# Substitutions in an antibody Fv designed against a helix-turn-helix protein

The target is a helix-turn-helix protein from the Rhizobium/Agrobacterium group.

Target sequence: MKASELIQAREQLDFTQAELANRLGLPLVEIQQLESGNREISTIHVLAFDMIRLQAARERKNVATLPPDLQSLVNHLGRQLYPS

Starting Fv, numbered sequentially along each chain: VH: EVQLQESGPSLVKPSQTLSLTCSVTGDSLTQRGFSWIRKFPGNKLEYMGYINYFGDTNYHPSLKSRISITRDTSKNQYYLQLNSVTTEDTATYYCARQRLDYWGQGTSVTVSS VL: DIVLTQSPATLSVTPGDSVSLSCRASQSIGIDLHWYQQKSHESPRLLIKYASTLMSGIPSRFSGSGSGTDFTLSINSVETEDFGMYFCQQSAELPWTFGGGTKLEIK

Computed backbone of the complex, before any changes:
Amino acid sequence: MKASELIQAREQLDFTQAELANRLGLPLVEIQQLESGNREISTIHVLAFDMIRLQAARERKNVATLPPDLQSLVNHLGRQLYPS
Amino acid sequence: EVQLQESGPSLVKPSQTLSLTCSVTGDSLTQRGFSWIRKFPGNKLEYMGYINYFGDTNYHPSLKSRISITRDTSKNQYYLQLNSVTTEDTATYYCARQRLDYWGQGTSVTVSS
Amino acid sequence: DIVLTQSPATLSVTPGDSVSLSCRASQSIGIDLHWYQQKSHESPRLLIKYASTLMSGIPSRFSGSGSGTDFTLSINSVETEDFGMYFCQQSAELPWTFGGGTKLEIK
Repeated sequence: MKASELIQAREQLDFTQAELANRLGLPLVEIQQLESGNREISTIHVLAFDMIRLQAARERKNVATLPPDLQSLVNHLGRQLYPS
Repeated sequence: EVQLQESGPSLVKPSQTLSLTCSVTGDSLTQRGFSWIRKFPGNKLEYMGYINYFGDTNYHPSLKSRISITRDTSKNQYYLQLNSVTTEDTATYYCARQRLDYWGQGTSVTVSS
Repeated sequence: DIVLTQSPATLSVTPGDSVSLSCRASQSIGIDLHWYQQKSHESPRLLIKYASTLMSGIPSRFSGSGSGTDFTLSINSVETEDFGMYFCQQSAELPWTFGGGTKLEIK
């Protein structure tokens, strides 16, 4: 994930940098460094951000805002919980 | 398309409460955060605060004791309440999306006896 | 609070000139600096976000640069529709703050 993609994803969720930092339990300066490219975005950041996406979709009651890969995962797990 | 429109009184007496409404169309208060900004005479802009999609608020520290931002998600409106106004609160008031990419047209408010 | 200092306060130019508007921050704000245009009797319009990202629908004669404390908005070959106020705004630290503005006017 590139720094510009993190900015775009955060803005699509309508989080300020401070709100994202609070959700991730990270210092605000770390979010700023990730978005400016001064700190490398790691796999842990990507996985944690995907969890934030799921939480936001639940809070908004709007799963259509999830990326296609996460929507597919949620649909697959949902079919396992509620088989037809 | 996103549209925001401010409404409320254009004249308020000192010590009273300024109450403004922003009506939002083309977007949803349960999906997005929204802000209030004001422009003083002399072209000085001040970010007043926001209400996020959850209903949580953040206010400019200098206004914290007298500002309230609230919303009614069923009407898709959000509100500014500024208590104990003085002539220094005379400004044009704007509503905007939290990212400040879409702004209302602004409403002029004069505080005068 | 982070203070943004814009210079010059007024810039008088002839259409066709190229200009640069300065915004300096009182502390480092990374790339969290945004530029707005406001014409008479209009609302502010976001031109550039994150120092250099041009918003959709904004003419390519506008560009932004800088990071840290020094930022520049450049207009290549000013057109008559470009005259008005220009503001910078930082989003690095609450409260978010605006610069005092630069007035771009016809010479």

All structures, and the effect attributed to each substitution, are computational predictions rather than measurements.

(1) The first step is VL p.Tyr50Trp, in CDR-L2. The tyrosine lies against target Ile7 and Glu11 and hydrogen-bonds to Arg10 and Glu11 on the same helix. The substitution is predicted to impair binding severely, and the starting Fv remains the working design. The variant cannot be placed reliably on the target. Tryptophan lacks the phenolic hydroxyl and has a larger ring system, so lost hydrogen bonds and crowding may both contribute.

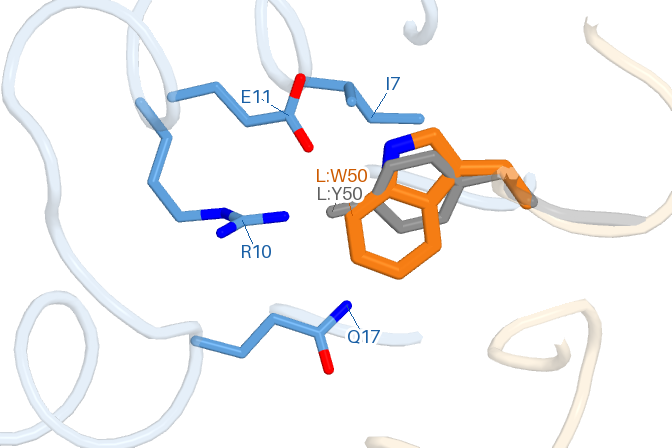
VL p.Tyr50Trp overlaid on the earlier pose, with the old side chain in gray, the new one in orange and target Ile7, Arg10, Glu11 and Gln17 in blue. Here and below, any dashes link polar atoms that lie close in one sampled model; the text counts only contacts that most of the models share.

(2) VH p.Tyr53Asp replaces a CDR-H2 tyrosine that rests on target Phe15 and Arg60 and hydrogen-bonds to target Arg23 and Glu59. The variant underperforms in silico by a wide margin and is discarded. No dependable binding geometry emerges. Although a carboxylate could in principle pair with the arginines, aspartate is probably too short and polar to replace a ring against Phe15, and Glu59 may repel it.

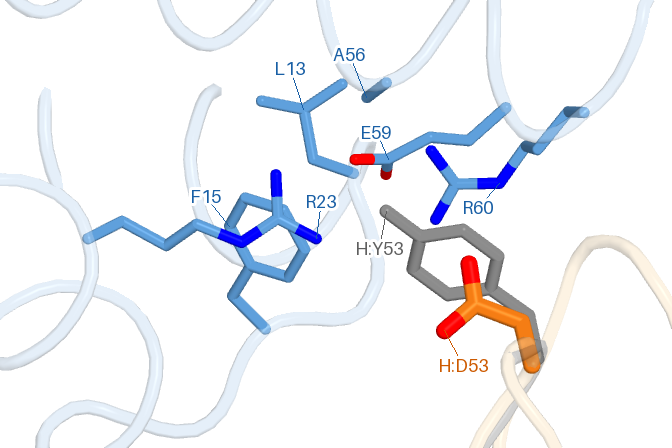
VH p.Tyr53Asp overlaid on the earlier pose, with target Phe15, Arg23, Glu59 and Arg60.

(3) VL p.Tyr50Phe removes only the hydroxyl from the tyrosine that contacts target Ile7, Arg10 and Glu11. The predicted effect is negative, so tyrosine stays. The modelled complex is uncertain, but a loss from so small a change suggests that the hydroxyl's hydrogen bonds matter. The penalty is milder than with tryptophan, perhaps because the ring keeps its size.

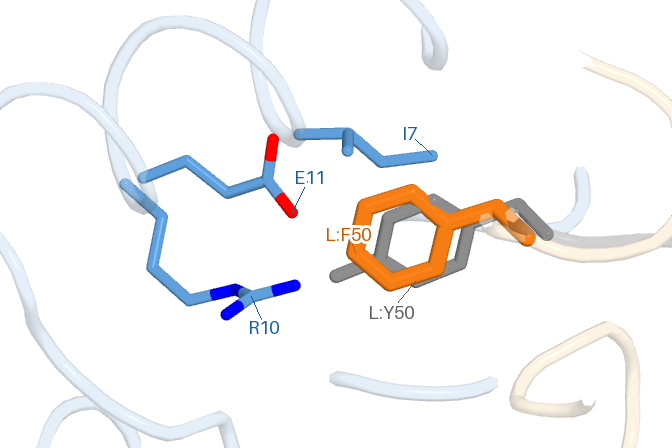
VL p.Tyr50Phe overlaid on the earlier pose, with target Ile7, Arg10 and Glu11.

(4) In CDR-H3, VH p.Gln98Asn shortens a side chain that hydrogen-bonds to the backbone of target Asp14. This is predicted to impair binding and is not kept. The new contacts cannot be assigned with confidence. With one methylene fewer, the amide may fall short of a bond that is useful in the interface as it stands.

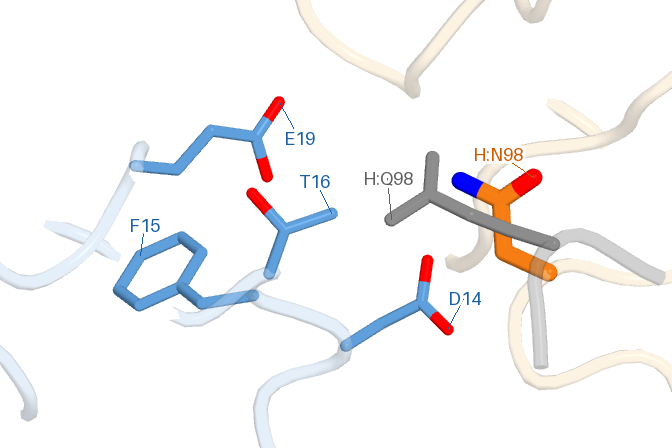
VH p.Gln98Asn overlaid on the earlier pose, with target Asp14, Phe15, Thr16 and Glu19.

(5) VH p.Tyr53Trp enlarges the aromatic residue that touches target Phe15, Arg23, Glu59 and Arg60. The variant outperforms the starting Fv in silico and becomes the working design. Tryptophan gives up the hydrogen bonds to Arg23 and Glu59, bonds instead to the target backbone at Leu13 and Asp14, and nestles against Asp14, Phe15, Ala56, Glu59 and Arg60. The indole probably fills the space between the target's loop and helix more completely.

The neighbours adjust as well. VH Gln31 gains a hydrogen bond to target Arg60, VH Arg32 comes near that same positive charge, and VH Asn52 settles against target Glu19. Meanwhile VH Tyr50 loses its packing with target Glu19, VH Phe54 leaves target Glu59, and VH Gln98 releases the backbone of target Asp14.

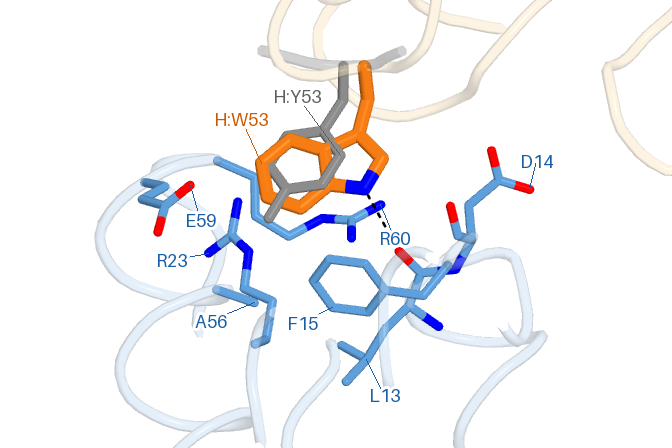
VH p.Tyr53Trp with target Leu13, Asp14, Phe15, Arg23, Ala56, Glu59 and Arg60.

(6) VH p.Phe54Asp alters the adjacent ring, which now lies against target Phe15 and Glu19. The predicted effect is strongly negative, and phenylalanine is retained. The prediction settles on no clear arrangement. A likely explanation is that the substitution both removes a nonpolar contact and brings a negative charge close to Glu19.

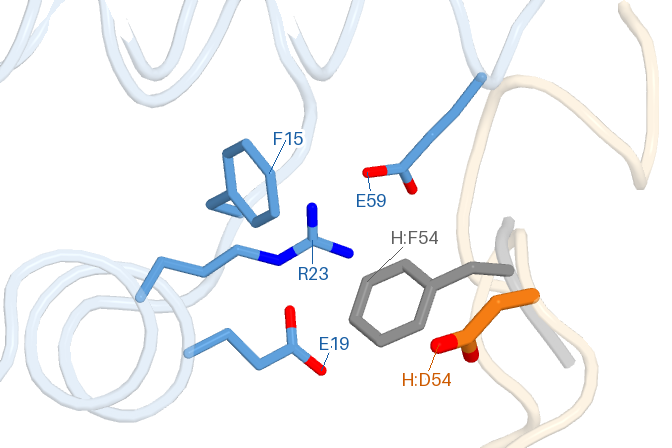
VH p.Phe54Asp overlaid on the earlier pose, with target Phe15, Glu19, Arg23 and Glu59.

(7) VH p.Asn52Arg replaces a CDR-H2 asparagine that both touches and hydrogen-bonds to target Glu19. It is predicted to impair binding greatly and is set aside. There is no trustworthy placement from which to read new contacts. Arginine complements the glutamate in charge, but it may be too long for a space that suits a compact amide.

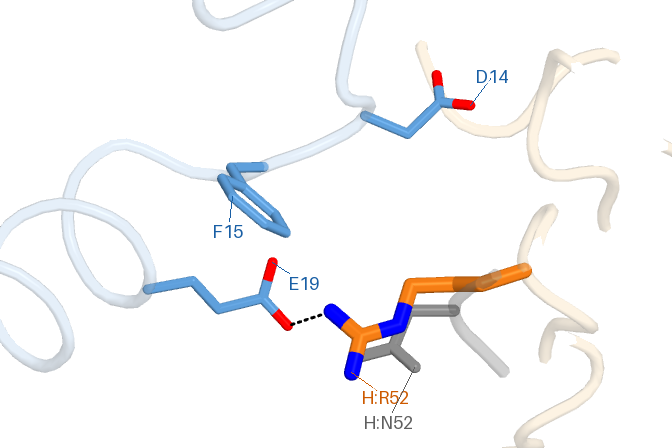
VH p.Asn52Arg with target Asp14, Phe15 and Glu19.

(8) VH p.Asn52Asp exchanges the same partner of target Glu19 for an acid of nearly identical shape. The variant falls far below the working design in silico, so asparagine stays. Its binding mode is unresolved, but size is an unlikely cause. Aspartate cannot donate the amide's hydrogen bond and would set one carboxylate against another.

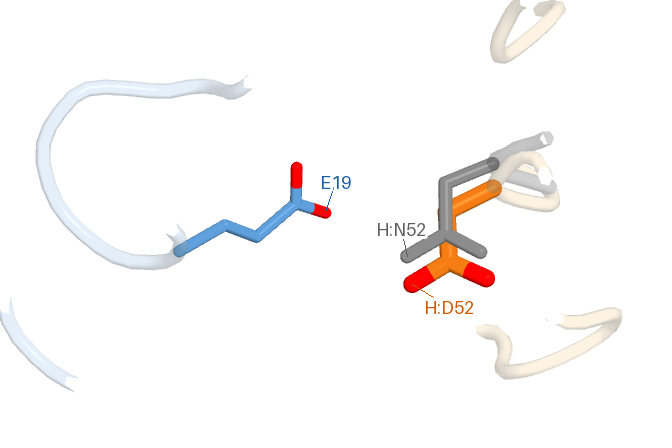
VH p.Asn52Asp overlaid on the earlier pose, with target Glu19.

(9) VL p.Gly30Leu adds a side chain in CDR-L1, where glycine makes no consistent contact with the target. The substitution is predicted to improve binding and joins VH Trp53 in the working design. Leucine lies against target Gln32 and Ser36, about one helical turn apart. It appears to extend the interface without costing existing contacts, since even polar residues offer carbon atoms for an aliphatic group to cover.

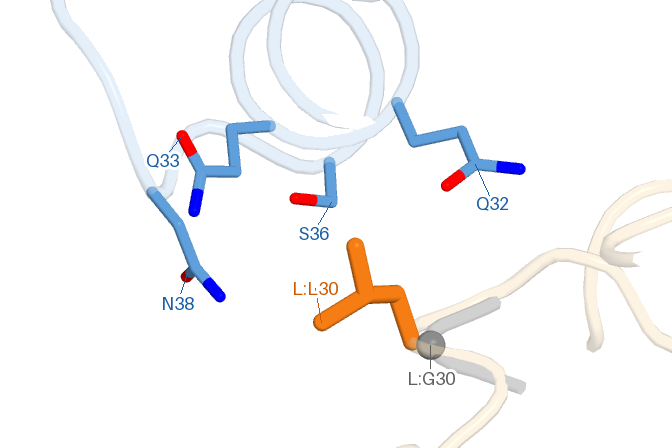
VL p.Gly30Leu with target Gln32, Gln33, Ser36 and Asn38.

(10) VH p.Phe54Tyr adds a hydroxyl to the ring that contacts target Phe15 and Glu19. The predicted effect is large and negative, and the working design is unchanged. The complex is too uncertain for contacts to explain the loss. One possibility is that the hydroxyl finds neither room nor a suitable partner.

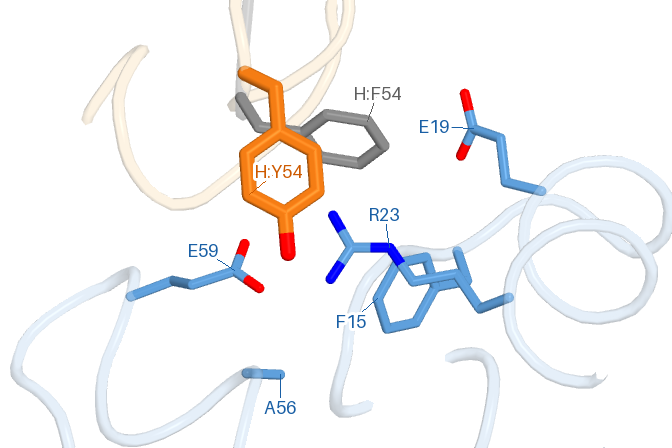
VH p.Phe54Tyr overlaid on the earlier pose, with target Phe15, Glu19, Arg23, Ala56 and Glu59.

(11) VH p.Gly33Val places a branched side chain on a CDR-H1 residue whose backbone hydrogen-bonds to target Asp14. The variant underperforms badly in silico and is dropped. It adopts no well-defined position on the target. Glycine probably allows a close approach to Asp14, or a loop conformation, that valine obstructs.

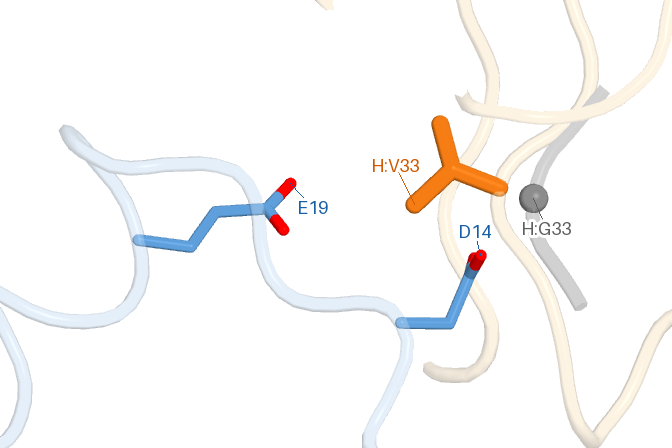
VH p.Gly33Val overlaid on the earlier pose, with target Asp14 and Glu19.

(12) VH p.Arg32Leu removes a CDR-H1 arginine that rests against target Asp14 and sits near the like charge of target Arg60. This is predicted to impair binding sharply, so arginine is kept. Leucine's contacts cannot be established. Any relief of repulsion is presumably outweighed by the loss of a long, positive side chain beside the acidic Asp14.

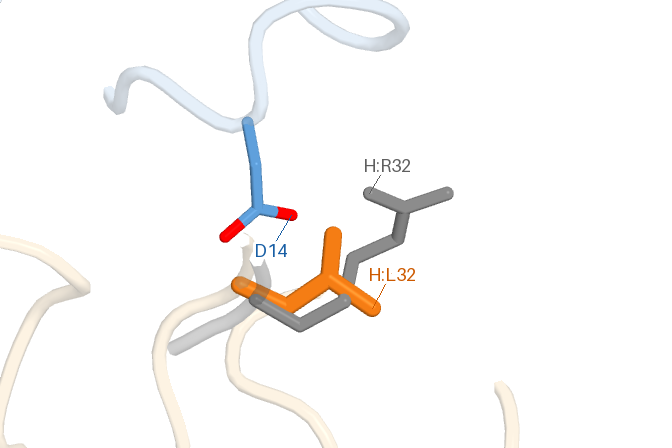
VH p.Arg32Leu overlaid on the earlier pose, with target Asp14.

(13) VL p.Asp32Asn neutralises a CDR-L1 aspartate that hydrogen-bonds to target Gln17 and sits near the like charge of target Glu35. The predicted effect is positive, and the substitution is carried forward. Asparagine preserves the bond to Gln17, although elsewhere the backbone of VH Gln31 loses its hydrogen bond to target Arg60. The gain most plausibly comes from removing repulsion while keeping the side chain's shape and polar contact.

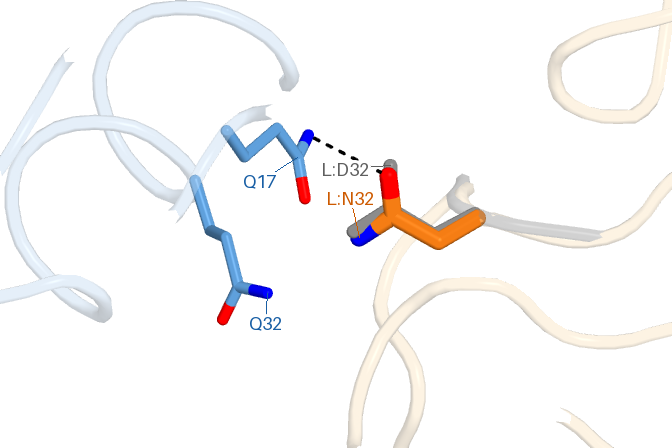
VL p.Asp32Asn with target Gln17 and Gln32.

(14) VL p.Asn32Met replaces that new amide, bonded to target Gln17, with a longer, nonpolar side chain. The variant underperforms the working design in silico, and asparagine remains. Methionine leans on target Gln17 and Gln32 but forms no hydrogen bond. Neutrality alone thus seems insufficient, with the polar bond worth more here than added packing.

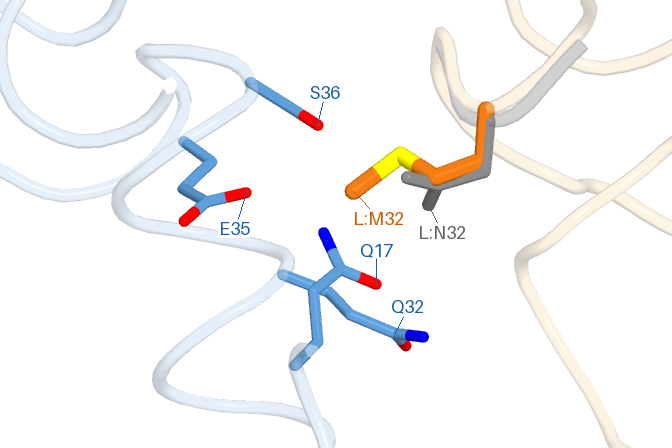
VL p.Asn32Met with target Gln17, Gln32, Glu35 and Ser36.

(15) VH p.Phe54Ser puts a small polar residue in place of the ring lying on target Phe15 and Glu19. It is predicted to impair binding and is not adopted. Serine makes no lasting contact with the target. In addition, VH Trp53 loses its hydrogen bonds to the backbone of target Leu13 and Asp14, and VH Gln31 no longer packs against target Arg60. Phenylalanine may therefore brace its neighbours as well as touch the target itself.

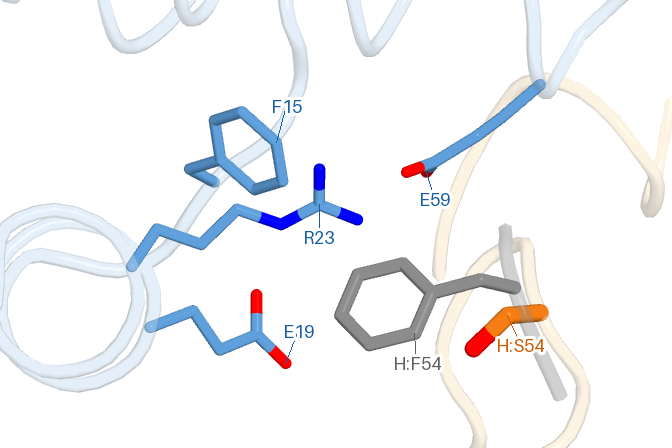
VH p.Phe54Ser with target Phe15, Glu19, Arg23 and Glu59.

(16) VH p.Gly33Phe introduces an aromatic ring at the glycine whose backbone bonds to target Asp14. The predicted effect is strongly negative, and glycine stays. As with valine, no reliable complex is obtained. Similar results from two differently shaped side chains suggest that there is little room at this position.

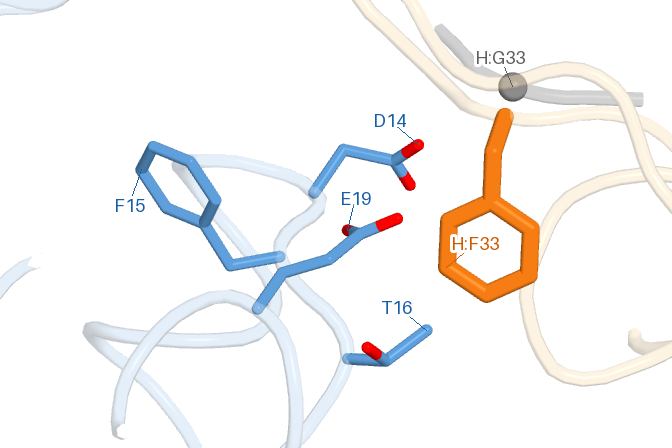
VH p.Gly33Phe overlaid on the earlier pose, with target Asp14, Phe15, Thr16 and Glu19.

(17) VL p.Lys49Thr changes a framework lysine that forms a salt bridge with target Glu11. Predicted binding is essentially unchanged, and the working design keeps lysine. Threonine does not engage the target in any stable way. The salt bridge apparently contributes little, perhaps because VL Tyr50 and VH Arg99 also contact Glu11.

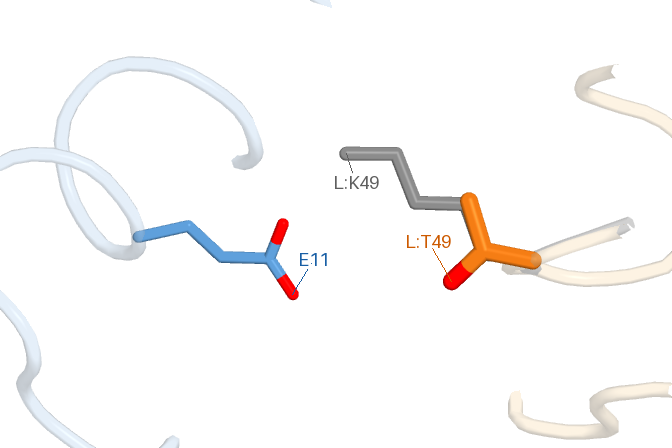
VL p.Lys49Thr with target Glu11.

(18) VH p.Gln98Asn repeats the substitution of step 4 in the current working design, where the glutamine rests against target Thr16. This time the predicted effect is neutral, and glutamine is retained. Asparagine only grazes target Asp14. Next to it, VH Arg99 trades a hydrogen bond to the backbone of target Glu11 for one to that of Phe15, and approaches the like charge of target Arg10. Shortening may now cost less because the glutamine's bond to Asp14 has already gone in step 5.

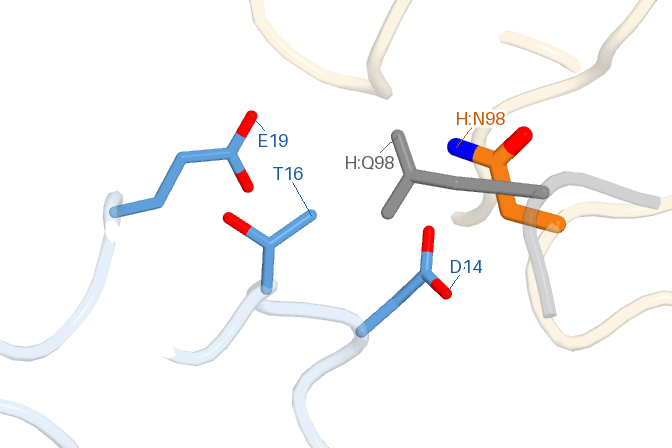
VH p.Gln98Asn with target Asp14, Thr16 and Glu19.

The best design overall is the one reached in step 13, VH p.Tyr53Trp + VL p.Gly30Leu + VL p.Asp32Asn. It outperforms the starting Fv in silico by a wide margin, and its interface is predicted with confidence.

Final Fv: VH: EVQLQESGPSLVKPSQTLSLTCSVTGDSLTQRGFSWIRKFPGNKLEYMGYINWFGDTNYHPSLKSRISITRDTSKNQYYLQLNSVTTEDTATYYCARQRLDYWGQGTSVTVSS VL: DIVLTQSPATLSVTPGDSVSLSCRASQSILINLHWYQQKSHESPRLLIKYASTLMSGIPSRFSGSGSGTDFTLSINSVETEDFGMYFCQQSAELPWTFGGGTKLEIK

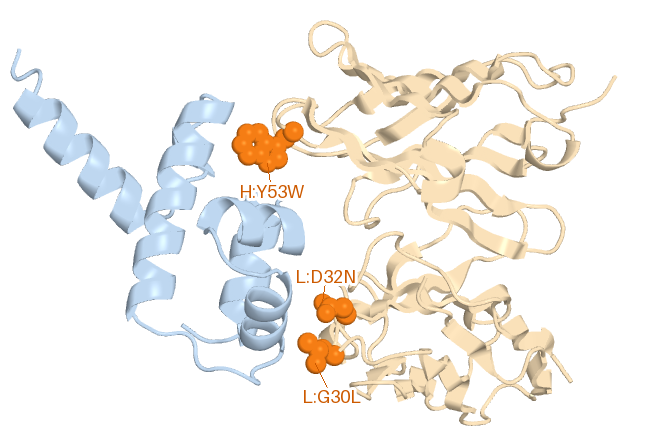
The whole final complex, with the target in pale blue, the Fv in pale orange and the side chains that differ from the start as orange spheres.

The predictions favor a binder whose VH loops fit closely around target Asp14, Phe15 and Glu19. At VH 53 they prefer tryptophan, a large aromatic that bonds to the target's backbone and reaches the helix bearing Ala56, Glu59 and Arg60. Around it they favor an unsubstituted phenyl ring at VH 54, a small neutral hydrogen-bond donor at VH 52, glycine at VH 33 and arginine at VH 32. In VL they favor tyrosine at 50, with its hydroxyl available to target Arg10 and Glu11, a neutral amide at 32 facing target Gln17, and leucine at 30 covering target Gln32 and Ser36. VL 49 and, in the final setting, VH 98 appear more tolerant, though each rests on a single replacement.

The predictions disfavor acidic residues at VH 52 to 54 or near target Glu35, added bulk at VH 33 or VH 52, and even an extra hydroxyl at VH 54. They also argue against trading the polar contacts of VH 32, VL 32 or VL 50 for hydrophobic ones.